# Nanobody variants against the LexA repressor

Target, LexA repressor from Betaproteobacteria: MDKIIPIKPQAPADACSGAESFALMVLGDSMLPEFSEGEIIIIEPEGLATDGAYVLAFHHEEWIFRQLRRADDAWRLCPLNPAYPEIDIADLSAVRGVIIQKAKPGRRRALKTYVA

Starting nanobody: EVQLLESGGGEVQPGGSLRLSCAASGFTVSSYLMSWYRQAPGKQREWVSTITKDGKIFYAESVKGRFTISRDNAKNTLYLQMSSLRAEDTAVYYCAKLGGDVVPLKRKFYIYWGQGTLVTVKP

Predicted starting complex, target first:
């Protein structure tokens, strides 16, 4: 096989450059019951990541979103579905934005706003 | 080390068909969210299709009904069957490994891509 020189994406900061909010589609059930698969979430890359906020994070090569919780001098990424593990993080470097809204695409948009 | 090698691109007439392949190594395709993206000249790379770990499939509206994503777990390979091709489908197509709980719909994220395979639809 010839050498593969992929155009590797840079760290998430490059993916979030431009500072504008953007849409992602929820997959899986890690944030049930609040976030269902197929719902659209809006991410504010420069949103304030505080205790209780829902955040987008890049952790162990995966894009996940979790509830951010303060834990003494550190932080924790907490799924709303207890079947998934909580993740201890030393600082907020893995956090790439804050979920500020969600909508269900299609017929009836139930737009819900979260603290920004 | 994660590697993705796309193939199967080429020139095709409008209405024609191609099957793209993405041979993966360094990870198991069925354990991850796998996607196809494409980038037309002068445009942002855009999402085309995704197959989840559980086999659920999503398509961008522009390709729904014409493209079919699939995988062969024994060959560790992702496929995109493209039919009824149009001039606007001309692009470099990229296979992508994503993990986690979200799919970016338009913006470029840090994800693993291959080098891409060019599909040209000519009149």
């Amino acid at each position: 096989m010839d050498k593969i020189i992929p155009i590797k994406p840079q760290a998430p900061a490059d993916a979030c450059s431009g500072a504008e909010s953007f849409a992602l589609m929820v997959l899986g059930d890690s944030m049930l019951p609040e976030f269902s698969e197929g719902e659209i979430i809006i991410i504010e890359p420069e949103g304030l990541a505080t205790d209780g906020a829902y955040v987008l994070a890049f952790h162990h090569e995966e894009w996940i979103f979790r509830q951010l919780r303060r834990a003494d001098d550190a932080w924790r990424l907490c799924p709303l579905n207890p079947a998934y593990p909580e993740i201890d993080i030393a600082d907020l470097s893995a956090v790439r934005g804050v979920i500020i809204q969600k909508a269900k695409p299609g017929r009836r948009r139930a737009l819900k706003t979260y603290v920004a | 080390e994660v590697q993705l090698l796309e193939s199967g691109g080429g020139e095709v007439q409008p209405g024609g068909s191609l099957r793209l392949s993405c041979a993966a190594s360094g990870f198991t395709v069925s354990s991850y969210l796998m996607s196809w993206y494409r980038q037309a000249p002068g445009k942002q790379r855009e999402w085309v299709s995704t197959i989840t770990k559980d086999g659920k499939i999503f398509y961008a509206e522009s390709v729904k009904g014409r493209f079919t994503i699939s995988r062969d777990n024994a060959k560790n390979t992702l496929y995109l069957q493209m039919s009824s091709l149009r001039a606007e489908d001309t692009a470099v197509y990229y296979c992508a490994k994503l993990g986690g709980d979200v799919v970016p719909l338009k913006r470029k994220f840090y994800i693993y891509w291959g080098q891409g395979t060019l599909v040209t639809v000519k009149p």

The site centres on the target strands Phe22 to Val26 and Glu62 to Arg66, with nearby loops and the N-terminal stretch. The binder meets it mainly through CDR3. Numbering runs sequentially along each chain, without an antibody scheme.

All structures and binding changes here are computed, not measured in the lab. Each trial edits the template, the best binder so far, which is replaced only when a variant outranks it.

1. Does G99S damage the interface? No, predicted binding improves greatly, and the edit enters the template. Ser99 in CDR3 keeps glycine's backbone hydrogen bond with target Trp63 and adds contact with target Glu62, while binder Tyr110 settles against Trp63. A small side chain may steady the loop without crowding it.

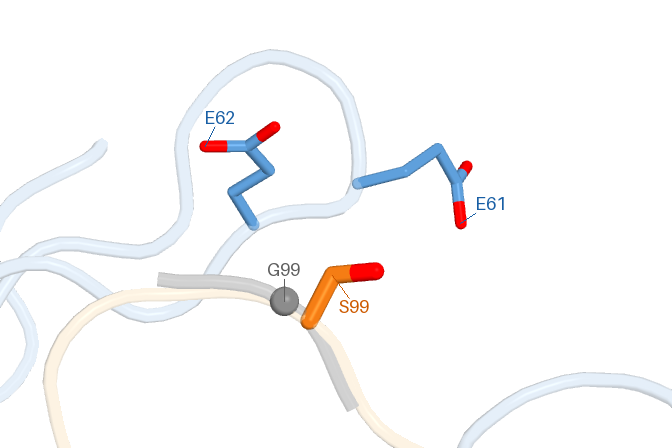
G99S beside target Glu61 and Glu62, with the old side chain gray, the new one orange and target residues blue. Here and below, any dashes link polar atoms that lie close in one sampled model; the discussion ignores those that don't recur across predictions.

2. Imagine the template with S99Y and P104I: how does its affinity compare? Predicted affinity is far lower. In the template's CDR3, Ser99 touches target Glu62 and Pro104 rests on target Leu24; the variant cannot be placed reliably. Added bulk at either position could be responsible.

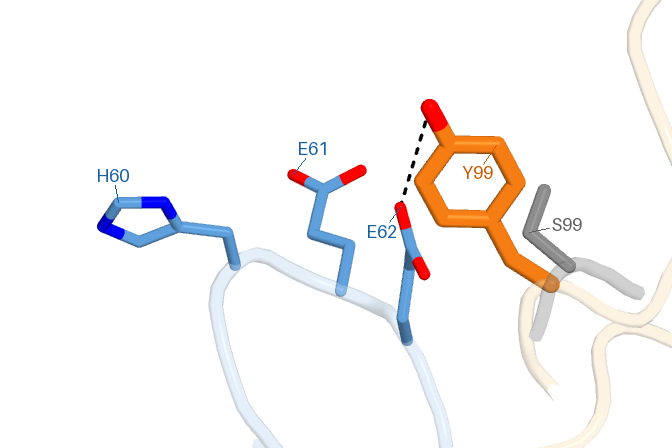
S99Y beside target His60, Glu61 and Glu62.

3. Would ordering S99Y with D101M give a better binder? No, a far worse one is predicted, with no dependable pose. Besides replacing Ser99, this removes binder Asp101's carboxylate, which forms a salt bridge with target Arg66 and a hydrogen bond with target Ser30. Methionine cannot replace that chemistry, though the tyrosine may share the blame.

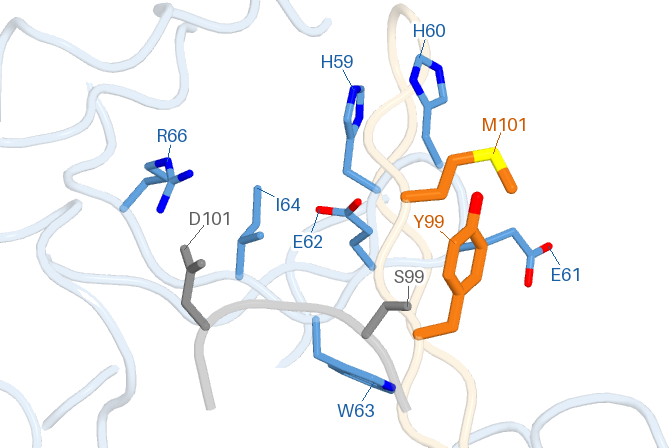
D101M and S99Y laid onto the template's pose, near target Glu62, Trp63, Ile64 and Arg66.

4. Does V103Y harm the interface? Yes, predicted binding suffers badly. Val103 in CDR3 pairs its backbone with target Met25 and leans on target Leu27. Tyrosine leaves the pose uncertain, perhaps because its ring cannot fit where the backbones run so close.

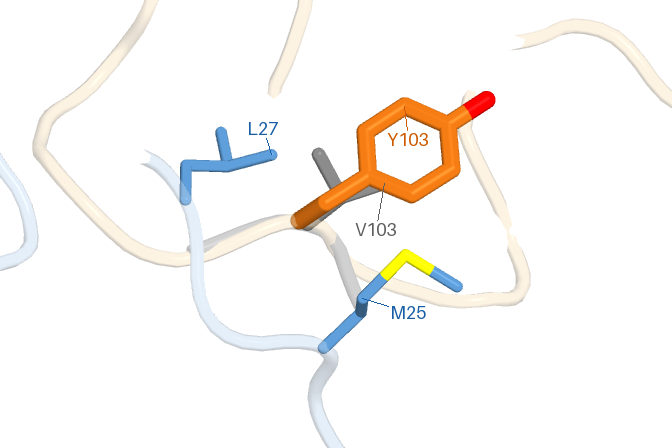
V103Y beside target Met25 and Leu27.

5. How does affinity compare with K56R and P104I together? It is predicted to fall. Arg56 in CDR2 keeps lysine's salt bridge with target Glu37, and binder Ile104 reaches target Trp63 as well as Leu24. However, binder Arg107, Lys108 and Phe109 lose contacts with target Gln10, Phe22 and Leu24, respectively. Losing proline may reshape the loop, but neither edit is tested alone.

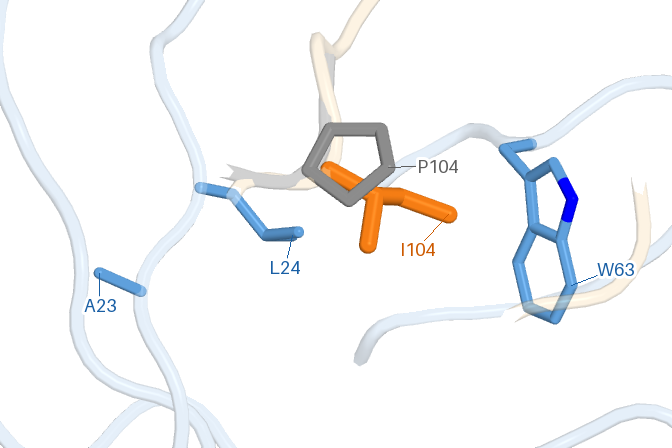
P104I beside target Ala23, Leu24 and Trp63.

6. Would F58N make a better binder? No, it is expected to be much worse. Binder Phe58, in CDR2, lies across target Met25, Leu27 and Glu37. Small, polar asparagine probably cannot cover this largely greasy patch, and no clear binding mode emerges.

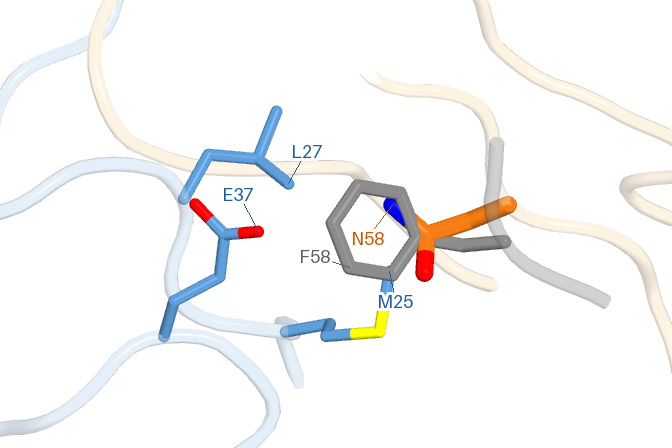
F58N beside target Met25, Leu27 and Glu37.

7. Does P104M damage the interface? Yes, modelled binding drops sharply. Binder Pro104 sits against target Leu24, whereas the methionine variant has no trustworthy placement. Methionine is also nonpolar, so proline's compact, rigid ring may be what matters.

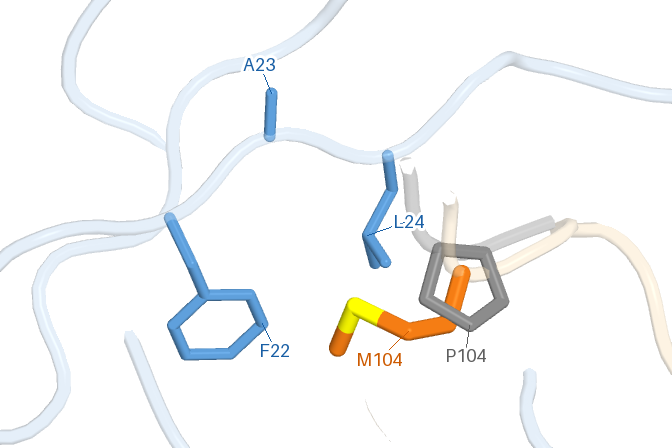
P104M beside target Phe22, Ala23 and Leu24.

8. Suppose only F58K changes: what happens to affinity? The prediction is far lower, with the pose unresolved. Lysine could in principle pair with target Glu37, but charge seems a poor substitute for the binder's ring over target Met25 and Leu27.

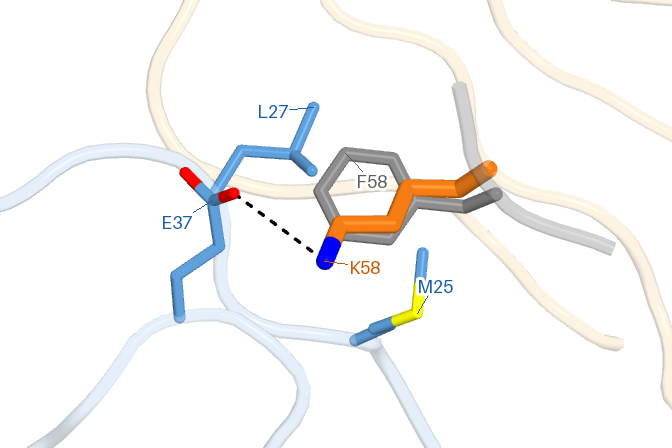
F58K beside target Met25, Leu27 and Glu37.

9. Would ordering Y110E give a better binder? Yes, a better one is predicted, and the edit is carried forward. Tyr110 in CDR3 contacts the target's Pro9 to Pro12, Phe58 and Trp63. Glutamate only grazes Trp63, and binder Arg107 loses its hydrogen bond to target Gln10. These contacts do not explain the gain.

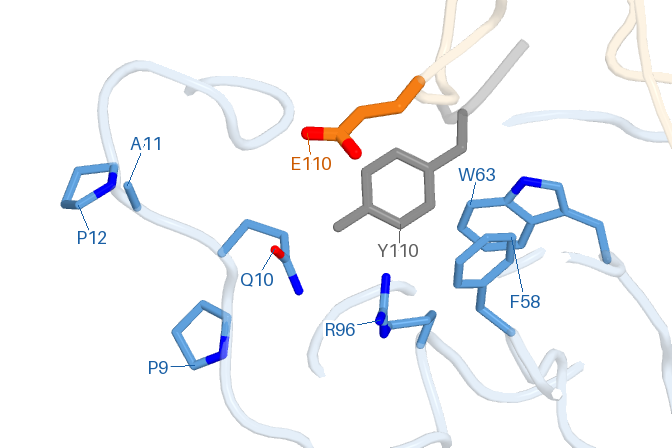
Y110E among target Pro9 to Pro12, Phe58, Trp63 and Arg96.

10. Does K108R hurt the interface? No, predicted binding holds about level, and the template keeps lysine. Either residue at this CDR3 position lies against target Phe22, as might be expected of similarly long, positive side chains.

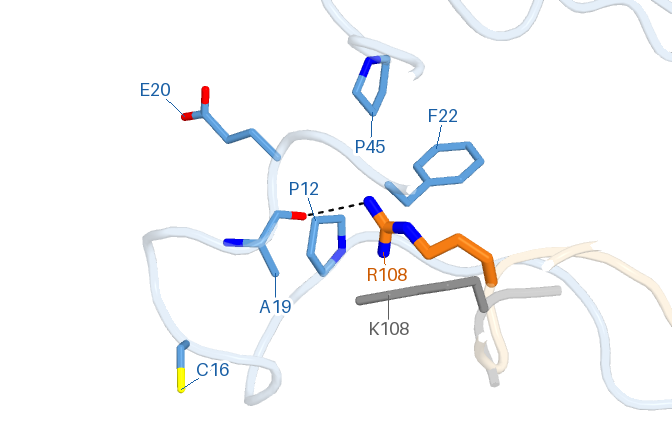
K108R near target Pro12, Glu20 and Phe22.

11. Picture the template with L105F and F109Y: how does affinity compare? Computed affinity is much lower. In CDR3, Leu105 pairs its backbone with target Ala23 and touches Ile40, while Phe109 nestles among target Phe22, Leu24, Leu56 and Trp63. The variant docks unreliably, which could reflect extra bulk at 105, a hydroxyl in nonpolar surroundings at 109, or both.

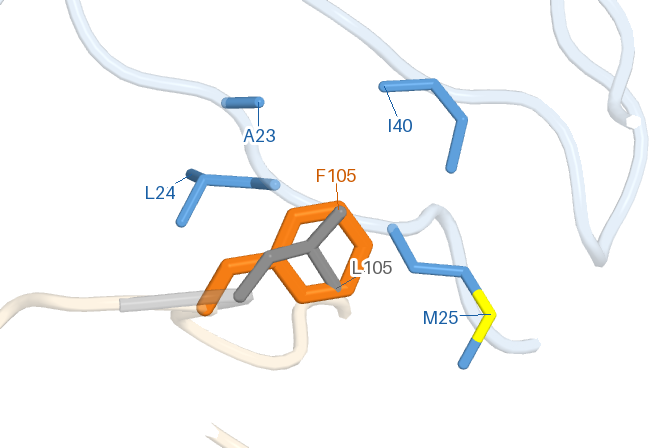
L105F beside target Ala23, Leu24, Met25 and Ile40.

12. Would V103L make a better binder? No, a worse one is predicted. Leucine keeps valine's contacts with target Met25 and Leu27, but the pose shifts, and binder Leu105 loses its backbone bond with target Ala23 and its contact with Ile40. Even modest extra length seems to disturb the neighbouring pairing.

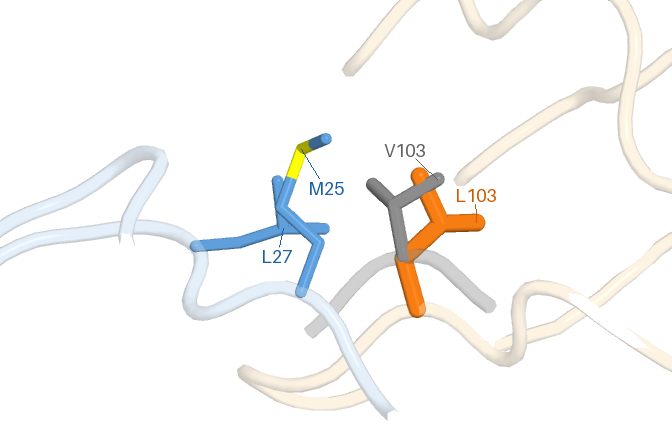
V103L beside target Met25 and Leu27.

13. Does G100N damage the interface? Yes, binding is expected to suffer greatly. Gly100 in CDR3 only brushes target Glu62, Trp63 and Ile64, yet asparagine yields no convincing complex. The loop may need glycine's small size or its unusual backbone freedom.

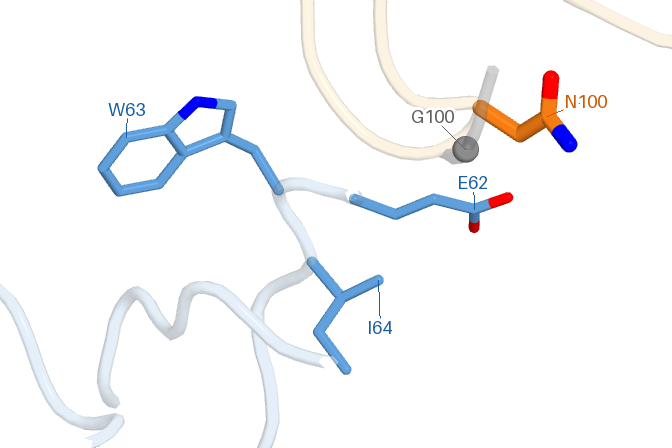
G100N beside target Glu62, Trp63 and Ile64.

14. With F58G as the only difference, how does affinity compare? It is predicted to be far lower. Glycine removes the binder side chain covering target Met25, Leu27 and Glu37, and the pose becomes uncertain, plausibly because that patch is left bare.

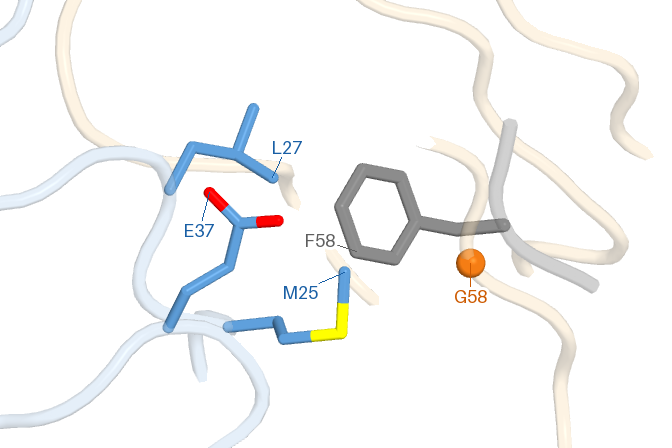
F58G beside target Met25, Leu27 and Glu37.

15. Would ordering F58I give a better binder? No, the prediction is far worse. Isoleucine still touches target Met25 but misses Leu27 and Glu37, and binder Asp101 loses a hydrogen bond to the backbone of target Phe65. Being hydrophobic appears insufficient without the ring's breadth.

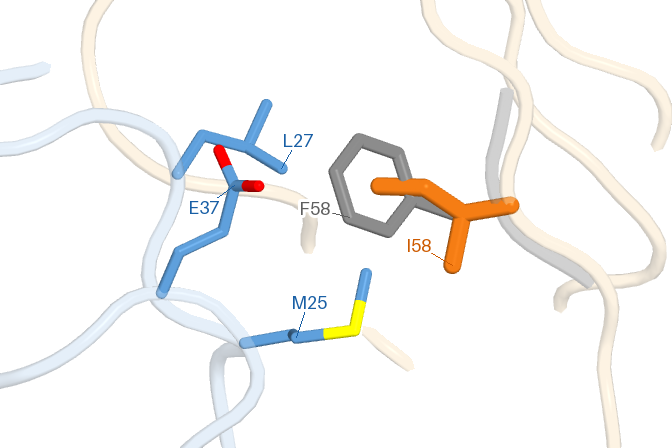
F58I beside target Met25, Leu27 and Glu37.

16. Do R107N and F109L harm the interface? No, predicted binding benefits, and both join the template. In CDR3, Arg107 has no lasting target contact, and Asn107 only skims target Pro12. Leu109 retains target Phe22, Leu24 and Trp63 but gives up Leu56. Elsewhere, binder Glu1 meets target Pro6, binder Val2 pairs its backbone with target Ile7, and binder Lys108 gains a salt bridge with target Asp14. These additions may explain the gain, which cannot be assigned to either edit alone.

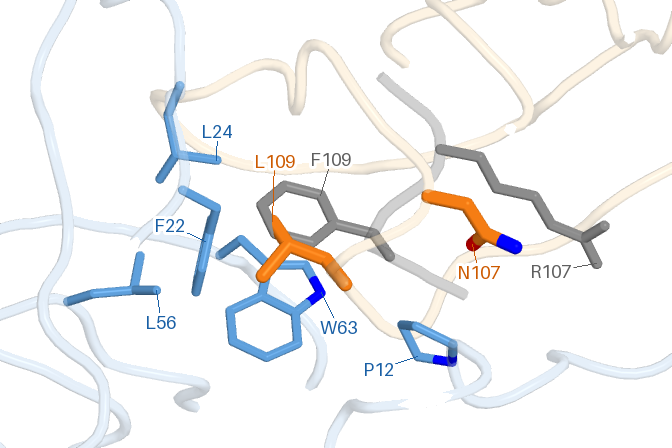
F109L and R107N among target Pro12, Phe22, Leu24, Leu56 and Trp63.

17. Imagine this template with P104H: how does affinity compare? Modelled affinity is far lower. Binder Pro104 now only lightly touches target Ala23 and Leu24. Histidine presses against target Phe22 and Leu24, while binder Trp113 loses contact with target Gln10. Again, proline's effect on loop shape may outweigh added local contact.

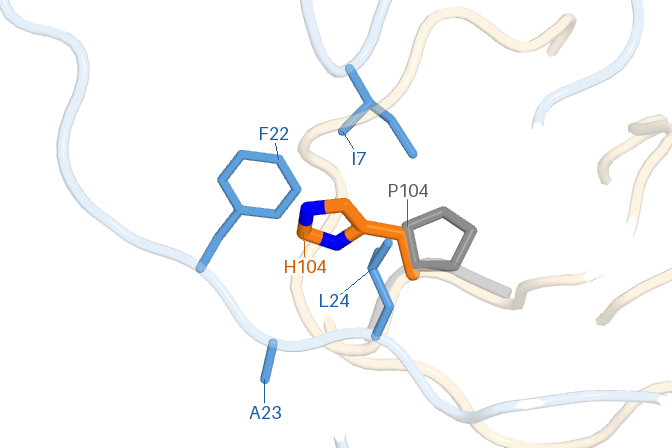
P104H beside target Ile7, Phe22, Ala23 and Leu24.

18. Would D101I make a better binder? No, a much worse one is expected, with no settled pose. Isoleucine cannot reproduce binder Asp101's salt bridge with target Arg66 or its hydrogen bond to target Ser30. Made alone, this edit suggests that the short acidic side chain matters in itself.

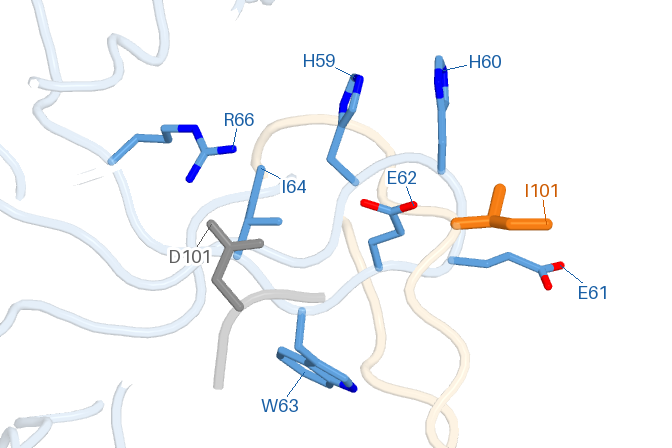
D101I laid onto the template's pose, near target Glu62, Trp63, Ile64 and Arg66.

The best design overall carries G99S, R107N, F109L and Y110E. It ranks far above the start, and its interface is predicted with confidence.

Its sequence: EVQLLESGGGEVQPGGSLRLSCAASGFTVSSYLMSWYRQAPGKQREWVSTITKDGKIFYAESVKGRFTISRDNAKNTLYLQMSSLRAEDTAVYYCAKLSGDVVPLKNKLEIYWGQGTLVTVKP

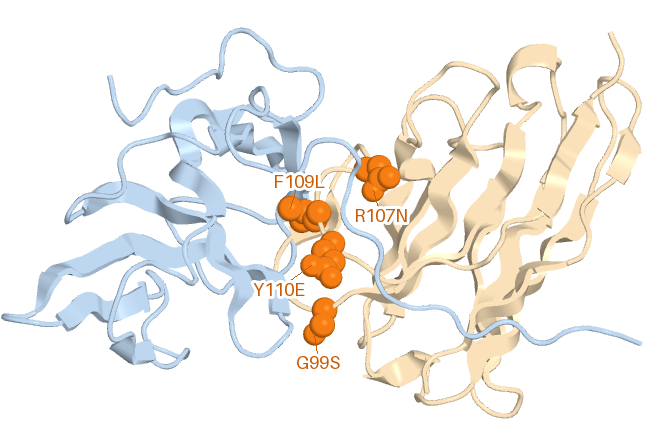
The final complex, with the target pale blue, the binder pale orange and side chains that differ from the start as orange spheres.

Against this target, the predictions favor a CDR3 that bonds backbone to backbone with the site: binder Ser99 with target Trp63, Asp101 with target Leu27 and Trp63, Val103 with target Met25, and Leu105 with target Ala23. Along this loop they prefer small serine at 99, glycine at 100, aspartate at 101 facing target Arg66, compact valine at 103 and rigid proline at 104.

Hydrophobic cover comes from binder Phe58 over target Met25 and Leu27, and from binder Val102 and Leu109 against target Leu24 and Trp63. Binder Lys56 and Lys108 complement target Glu37 and Asp14. Positions 107 to 110 allow more change, with glutamate favored over tyrosine at 110 and Asn107 with Leu109 favored as a pair. The predictions argue against removing the binder's ring at 58, losing the acid at 101, replacing the proline at 104, or adding bulk at 100 or 103.